Engineer: What is the target?

Analyst: An Hpt domain-containing protein, possibly just one domain of it. The site is mostly helical, with an adjoining loop.

Engineer: Here is the target sequence: MASDALEDRIRQIRLRLEGRLGDLIANLDAALASAPADAAPEGAFDLYTRLHNVSGSAGPVGLPEVGDAARALEELLTPWLKGGPALDGWREAFDGLKAAVAAGSR

And the starting minibinder, two helices joined by a loop: SEKEELREEIEDSLKEMLDFIDYVNNGDFPSFSKRTFKKYDEDYEELFILLKELEEELEEEEEN

Predicted structure:
Amino acid sequence: MASDALEDRIRQIRLRLEGRLGDLIANLDAALASAPADAAPEGAFDLYTRLHNVSGSAGPVGLPEVGDAARALEELLTPWLKGGPALDGWREAFDGLKAAVAAGSR
Amino acid sequence: SEKEELREEIEDSLKEMLDFIDYVNNGDFPSFSKRTFKKYDEDYEELFILLKELEEELEEEEEN
Repeated sequence: MASDALEDRIRQIRLRLEGRLGDLIANLDAALASAPADAAPEGAFDLYTRLHNVSGSAGPVGLPEVGDAARALEELLTPWLKGGPALDGWREAFDGLKAAVAAGSR
Repeated sequence: SEKEELREEIEDSLKEMLDFIDYVNNGDFPSFSKRTFKKYDEDYEELFILLKELEEELEEEEEN
């Protein structure tokens, strides 16, 4: 009961997280494509919050590569919290997140 | 043990999430989507429940 119940809860959390990843990636892609050169895009704080959720919660529920990739990108988007632009290297980090999410969906 | 490692990982995740909740609540940020923050808070609570279930299993293992 306890071990099976624990595994079921982890799986349910993982499935819900996986279900949100596609929209997050699409919204990040749109925001990064439209961002001004020296400023955060519209909605940046909400997107950062959603990304931070993934970086914090993905590992414990069996998506460590997704969690690590989300954290790598999040660190480069920290200026968004104060209206500043993404830091250098964000494109490679974002490609890493897309790859991790695609691998986890199989 | 794998369960003890998972407990530490969940505890670290919850700490990071709570720190961000405090950051948002105490910061001078302009309007912020209450829907996005409420969802974040719900995900925090779900991990907290997972932690409590895991701690219960660890306590049972120590007693045996």

Analyst: All structures and outcomes here are computed, not measured. Each design is compared with the parent sequence, the best so far, and replaces it only if predicted to improve on it.

Engineer: Will the target be bound less tightly after p.Phe20Gly?

Analyst: Yes, far less tightly, the prediction says. In the binder's first helix, Phe20 rests against target Tyr48, Thr49 and His52, whereas glycine only grazes His52. Losing the ring probably leaves that surface uncovered, and glycine may also loosen the helix.

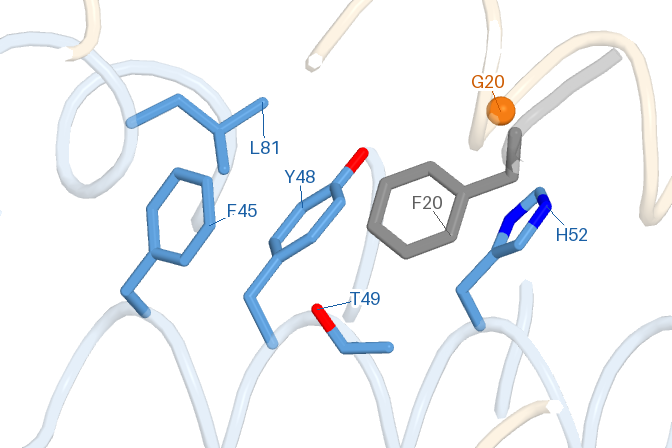
p.Phe20Gly near target Tyr48, Thr49 and His52, with the old side chain gray, the new orange and target residues blue. These views use one predicted model apiece and draw its polar contacts as dashes; only those that persist from model to model count as bonds in the text.

Engineer: Is it correct that p.Leu47Lys with p.Glu57Met outperforms the parent sequence?

Analyst: Incorrect; it is predicted to underperform badly. In the parent's second helix, Leu47 meets target Ser57, while Glu57 contacts target Ala2 and Leu6 and hydrogen-bonds to Ser3's backbone. The variant cannot be placed reliably. Burying lysine's charge could be costly, but either mutation might be responsible.

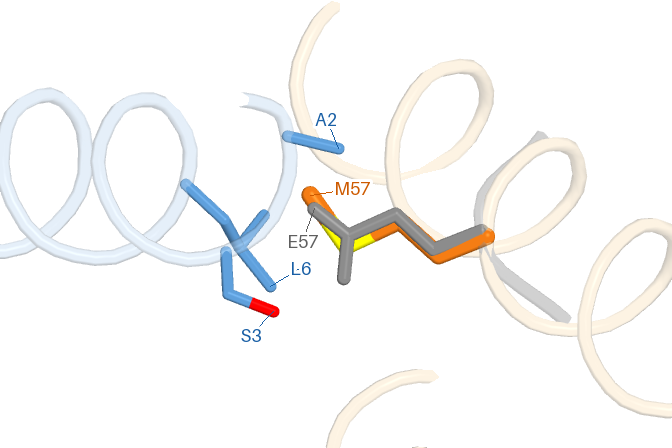
p.Glu57Met overlaid on the parent's pose, beside target Ala2, Ser3 and Leu6.

Engineer: Can p.Lys3Glu with p.Glu57Asp out-bind the parent sequence?

Analyst: No, it is predicted to fall short. Binder Lys3 only skims target Ser3, while glutamate hydrogen-bonds to the backbone of target Met1 and Ala2. The shorter Asp57 bonds to Ser3 but gives up target Ala2 and Leu6, which may outweigh the gain.

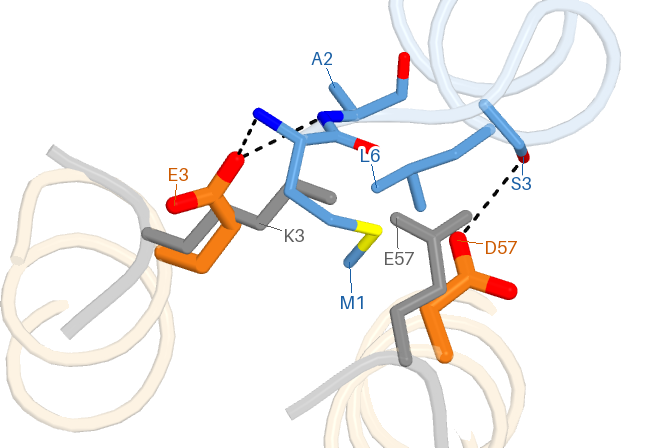
p.Lys3Glu and p.Glu57Asp with target Met1, Ala2, Ser3 and Leu6.

Engineer: If we introduce p.Tyr40Gln, should we expect improvement?

Analyst: No, expect a decline. Tyr40, in the binder's second helix, covers target Thr49, His52 and Asn53 and hydrogen-bonds to His52. Glutamine keeps Thr49 but shifts toward Arg50 and Asp46's backbone, and binder Asp43 loses its bond to Asn53. A broad ring seems to fit better here.

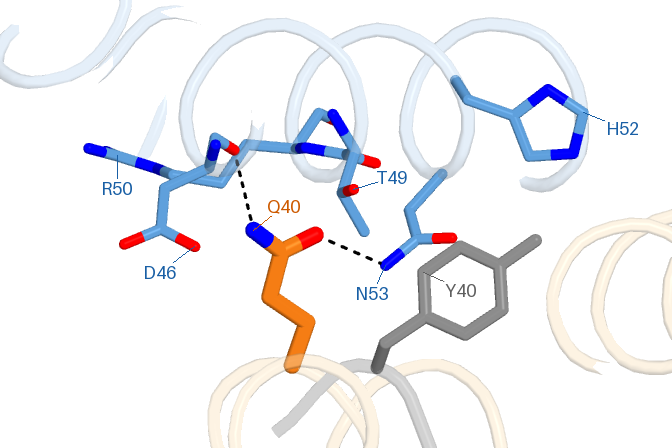
p.Tyr40Gln among target Asp46, Thr49, Arg50, His52 and Asn53.

Engineer: True or false: p.Leu50Val binds less tightly than the parent sequence.

Analyst: False; predicted binding is roughly equal. Binder Leu50 lies against target Leu6, Arg9, Ile10 and Ile13. Valine loses Ile13 but retains the rest, so a smaller hydrophobic group apparently suffices. The parent keeps leucine.

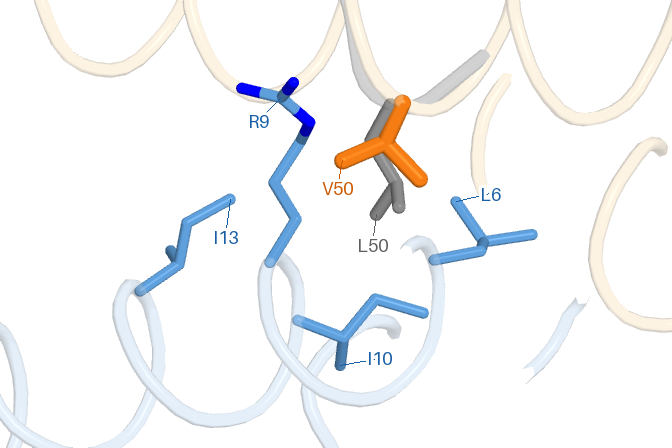
p.Leu50Val facing target Leu6, Arg9, Ile10 and Ile13.

Engineer: Will p.Phe32Pro loosen binding?

Analyst: No, it is predicted to tighten it. In the binder's loop, Phe32 touches target Phe45. Proline reaches Thr49 too, and neighbouring binder Ser33 adds a hydrogen bond to target Asp46. Proline may hold the loop in a helpful shape. This becomes the parent sequence, despite losing Tyr40's bond to target His52.

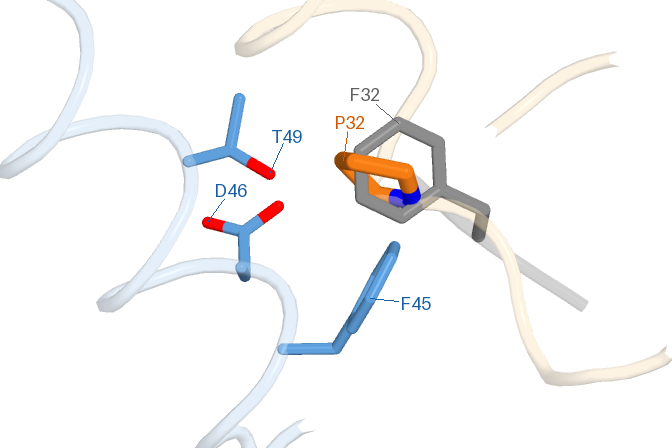
p.Phe32Pro beside target Phe45, Asp46 and Thr49.

Engineer: Is it correct that p.Lys39Pro with p.Glu57Asp outperforms that parent?

Analyst: Incorrect; it underperforms heavily in the prediction, with no dependable placement. In the parent, Lys39 just brushes target Asn53 and Glu57 meets target Leu6. Proline lacks a backbone amide hydrogen and may disrupt the second helix, though its effect is not isolated.

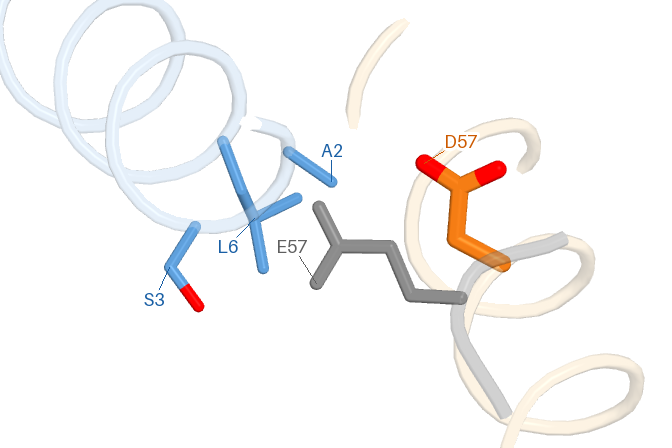
p.Glu57Asp overlaid on the parent's pose, near target Ala2, Ser3 and Leu6.

Engineer: Can p.Ser31Asn out-bind the parent sequence?

Analyst: No, it is predicted to tie. Either side chain in this binder loop position only skims target Phe45, so the polar swap probably matters little.

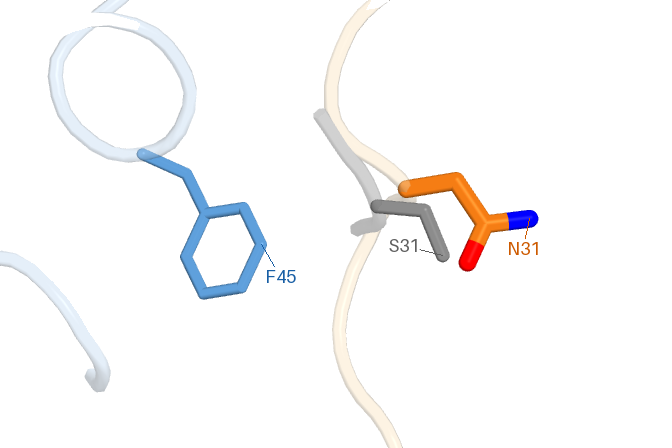
p.Ser31Asn near target Phe45.

Engineer: Should we expect improvement from p.Leu47Asn with p.Glu53Arg?

Analyst: No, expect a steep decline. Binder Leu47 contacts target Ser57, and binder Glu53 forms a salt bridge with target Arg9. The pose changes, and neither replacement keeps a stable contact. Arginine could repel Arg9, and asparagine removes hydrophobic surface; both may contribute.

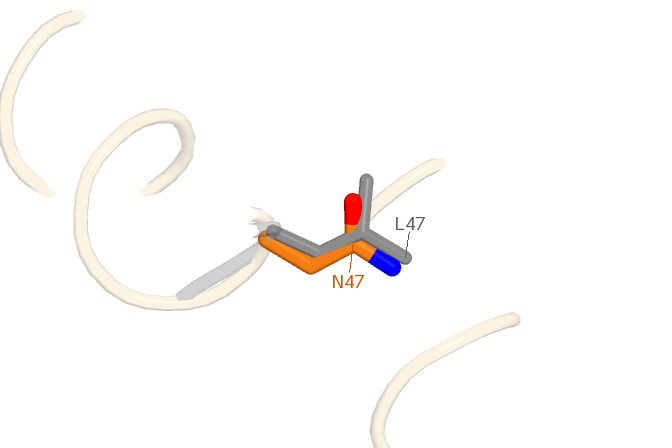
p.Leu47Asn with the old binder overlaid on the new pose, and no target residue close enough to draw.

Engineer: True or false: p.Thr36Ile with p.Lys39Gln binds less tightly.

Analyst: False; it is predicted to bind more tightly. Ile36 gives up threonine's hydrogen bond to target Asp46 but still lies against Asp46, Thr49 and Arg50, with more nonpolar surface. Where Lys39 grazed target Asn53, neutral glutamine rests on target Arg20, plausibly avoiding repulsion. Neither earns separate credit, and both enter the parent sequence.

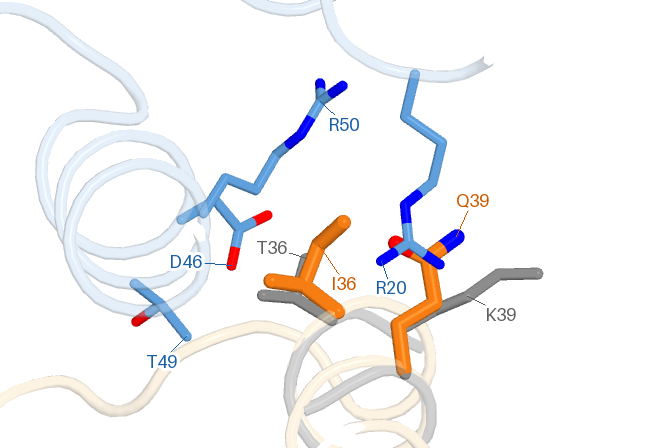
p.Thr36Ile and p.Lys39Gln with target Arg20, Asp46, Thr49 and Arg50.

Engineer: Will the target be bound less tightly after p.Tyr40His with p.Leu54Ala?

Analyst: Yes, less tightly in the prediction. Histidine abandons tyrosine's contacts with target Thr49 and His52 and only brushes Asn53. Binder Ala54 still touches target Leu6, as leucine did. The lost coverage echoes p.Tyr40Gln, though alanine's smaller size may contribute.

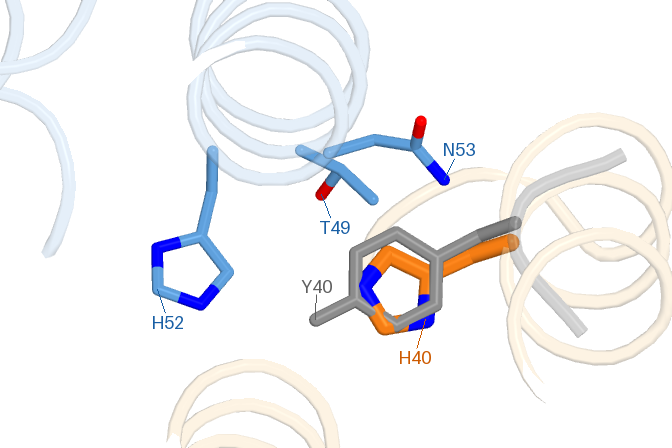
p.Tyr40His beside target Thr49, His52 and Asn53.

Engineer: Is it correct that p.Ile10Leu with p.Asp41Val outperforms the parent sequence?

Analyst: Correct, according to the prediction, and both are carried forward. Binder position 10 meets target Pro60 before and after, while position 41 has no lasting contact either way. Binder Leu47 gains target Ile13, but Asp43 loses a salt bridge to target Arg16. These contacts do not clearly explain the improvement.

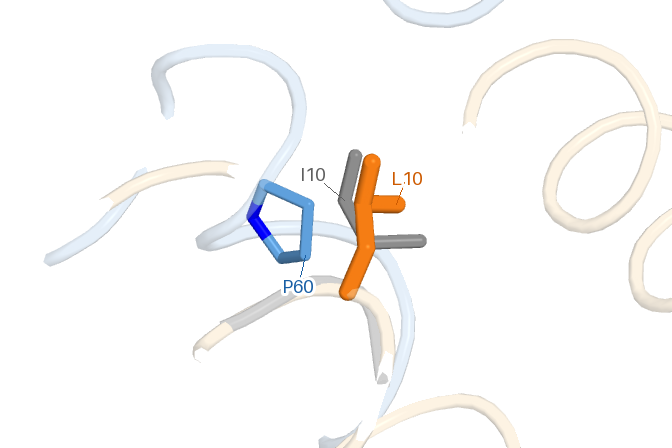
p.Ile10Leu against target Pro60.

Engineer: Can p.Ile49Thr out-bind this parent?

Analyst: No, the prediction is a tie. Binder Ile49 leans on target Arg9, which the smaller threonine hardly reaches. That contact appears dispensable.

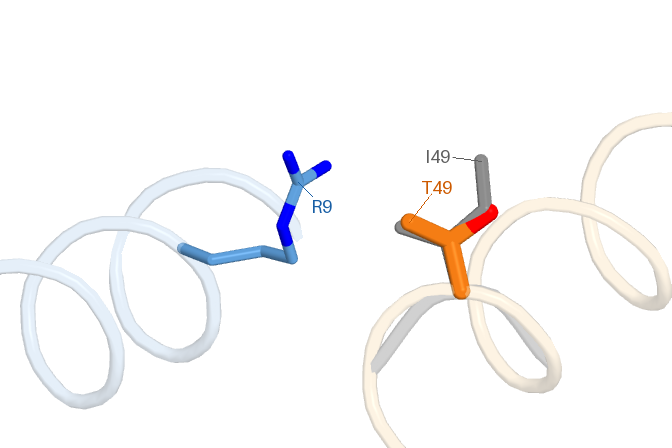
p.Ile49Thr near target Arg9.

Engineer: If we introduce p.Pro30Lys with p.Ser31Ala, should we expect improvement?

Analyst: No, expect no meaningful change. Both original loop residues graze target Phe45. Lysine makes fuller contact and alanine remains marginal, with no evident net benefit.

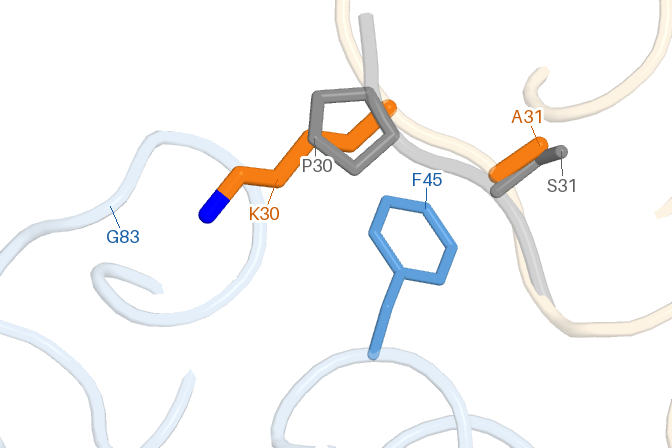
p.Pro30Lys and p.Ser31Ala near target Phe45 and Gly83.

Engineer: True or false: p.Pro30Gly with p.Ser31Asn binds less tightly.

Analyst: False; modelled binding is about equal. Both positions still only skim target Phe45, and binder Phe29 loses its contact there. This stretch of loop seems tolerant.

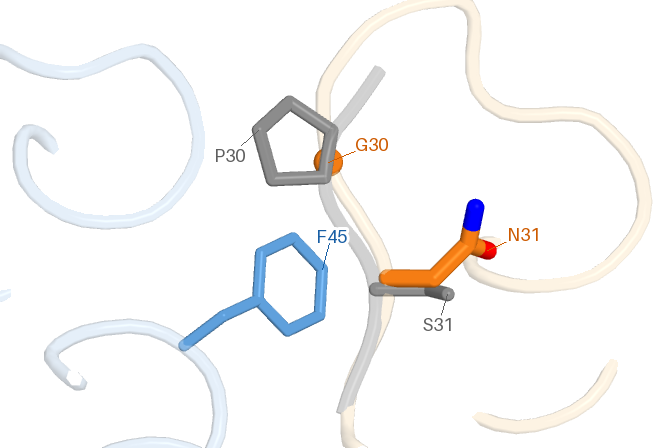
p.Pro30Gly and p.Ser31Asn near target Phe45.

Engineer: Will p.Leu6Phe with p.Glu57Asp weaken binding?

Analyst: Yes, it is predicted to. At binder position 6, phenylalanine keeps leucine's contact with target Pro60 and adds target Ile10. Asp57, however, scarcely reaches target Ala2, Ser3 and Leu6, losing glutamate's hydrogen bond. Each design containing p.Glu57Asp declines, suggesting length matters, but it always has a companion mutation.

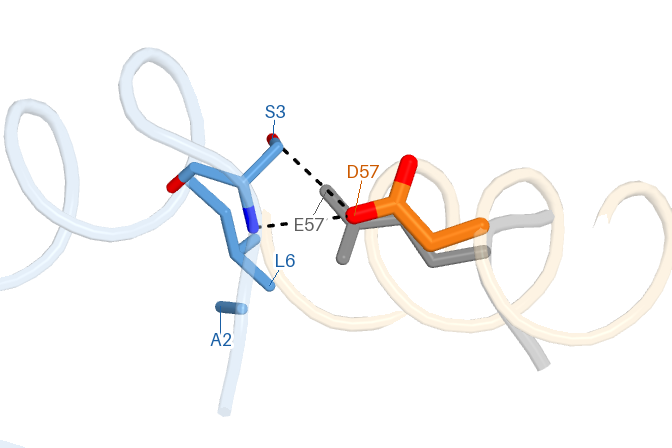
p.Glu57Asp beside target Ala2, Ser3 and Leu6.

Engineer: Is it correct that p.Asp43Trp with p.Leu47Ala outperforms the parent sequence?

Analyst: Incorrect; it is predicted to underperform by a wide margin. Binder Asp43 forms a salt bridge with target Arg20 and a hydrogen bond to Asn53. Tryptophan trades these for target Ile13, Ser57 and Val61, while Ala47 loses leucine's contacts with Ile13 and Ser57. The added bulk apparently cannot replace the polar pairing and leucine together.

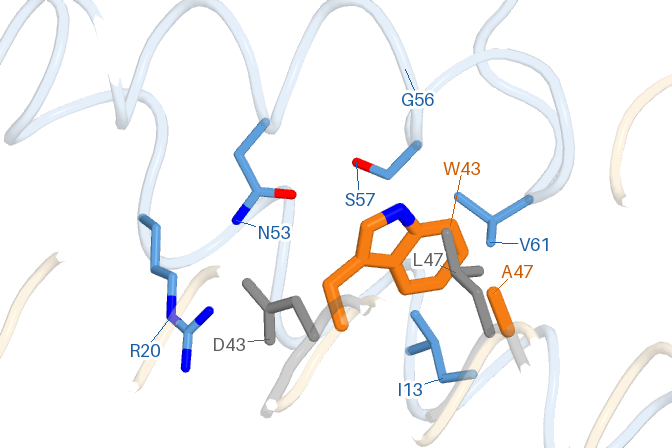
p.Asp43Trp and p.Leu47Ala among target Ile13, Arg20, Asn53, Ser57 and Val61.

Engineer: Which design is best overall?

Analyst: The one combining p.Ile10Leu, p.Phe32Pro, p.Thr36Ile, p.Lys39Gln and p.Asp41Val, predicted to bind far better than the start, with a confidently modelled interface: SEKEELREELEDSLKEMLDFIDYVNNGDFPSPSKRIFKQYVEDYEELFILLKELEEELEEEEEN

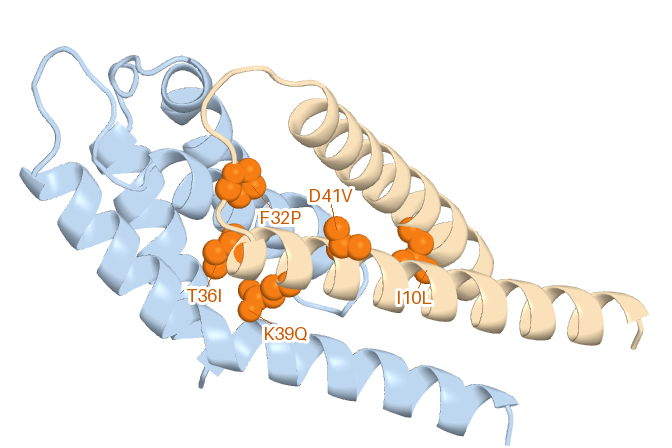
The final complex, with the target pale blue, the binder pale orange and side chains differing from the start as orange spheres.

Engineer: So what does this target want from a binder?

Analyst: The predictions favor large aromatics, binder Phe20 and Tyr40, over target Thr49 and His52, and proline at binder position 32 beside target Phe45. They also favor Ile36 with Gln39, and Leu10 with Val41, though only as pairs.

Evidence from combined mutations supports keeping binder Leu47 against target Ile13 and Ser57, acidic Asp43 and Glu53 opposite target Arg20 and Arg9, and the full reach of Glu57 toward the target's N-terminus. Binder position 50 accepts leucine or valine, while 30, 31 and 49 look permissive.

The predictions argue against shrinking those aromatics and, less directly, against replacing Leu47 with small or polar residues, putting positive charge opposite the target's arginines, or placing proline within the second helix.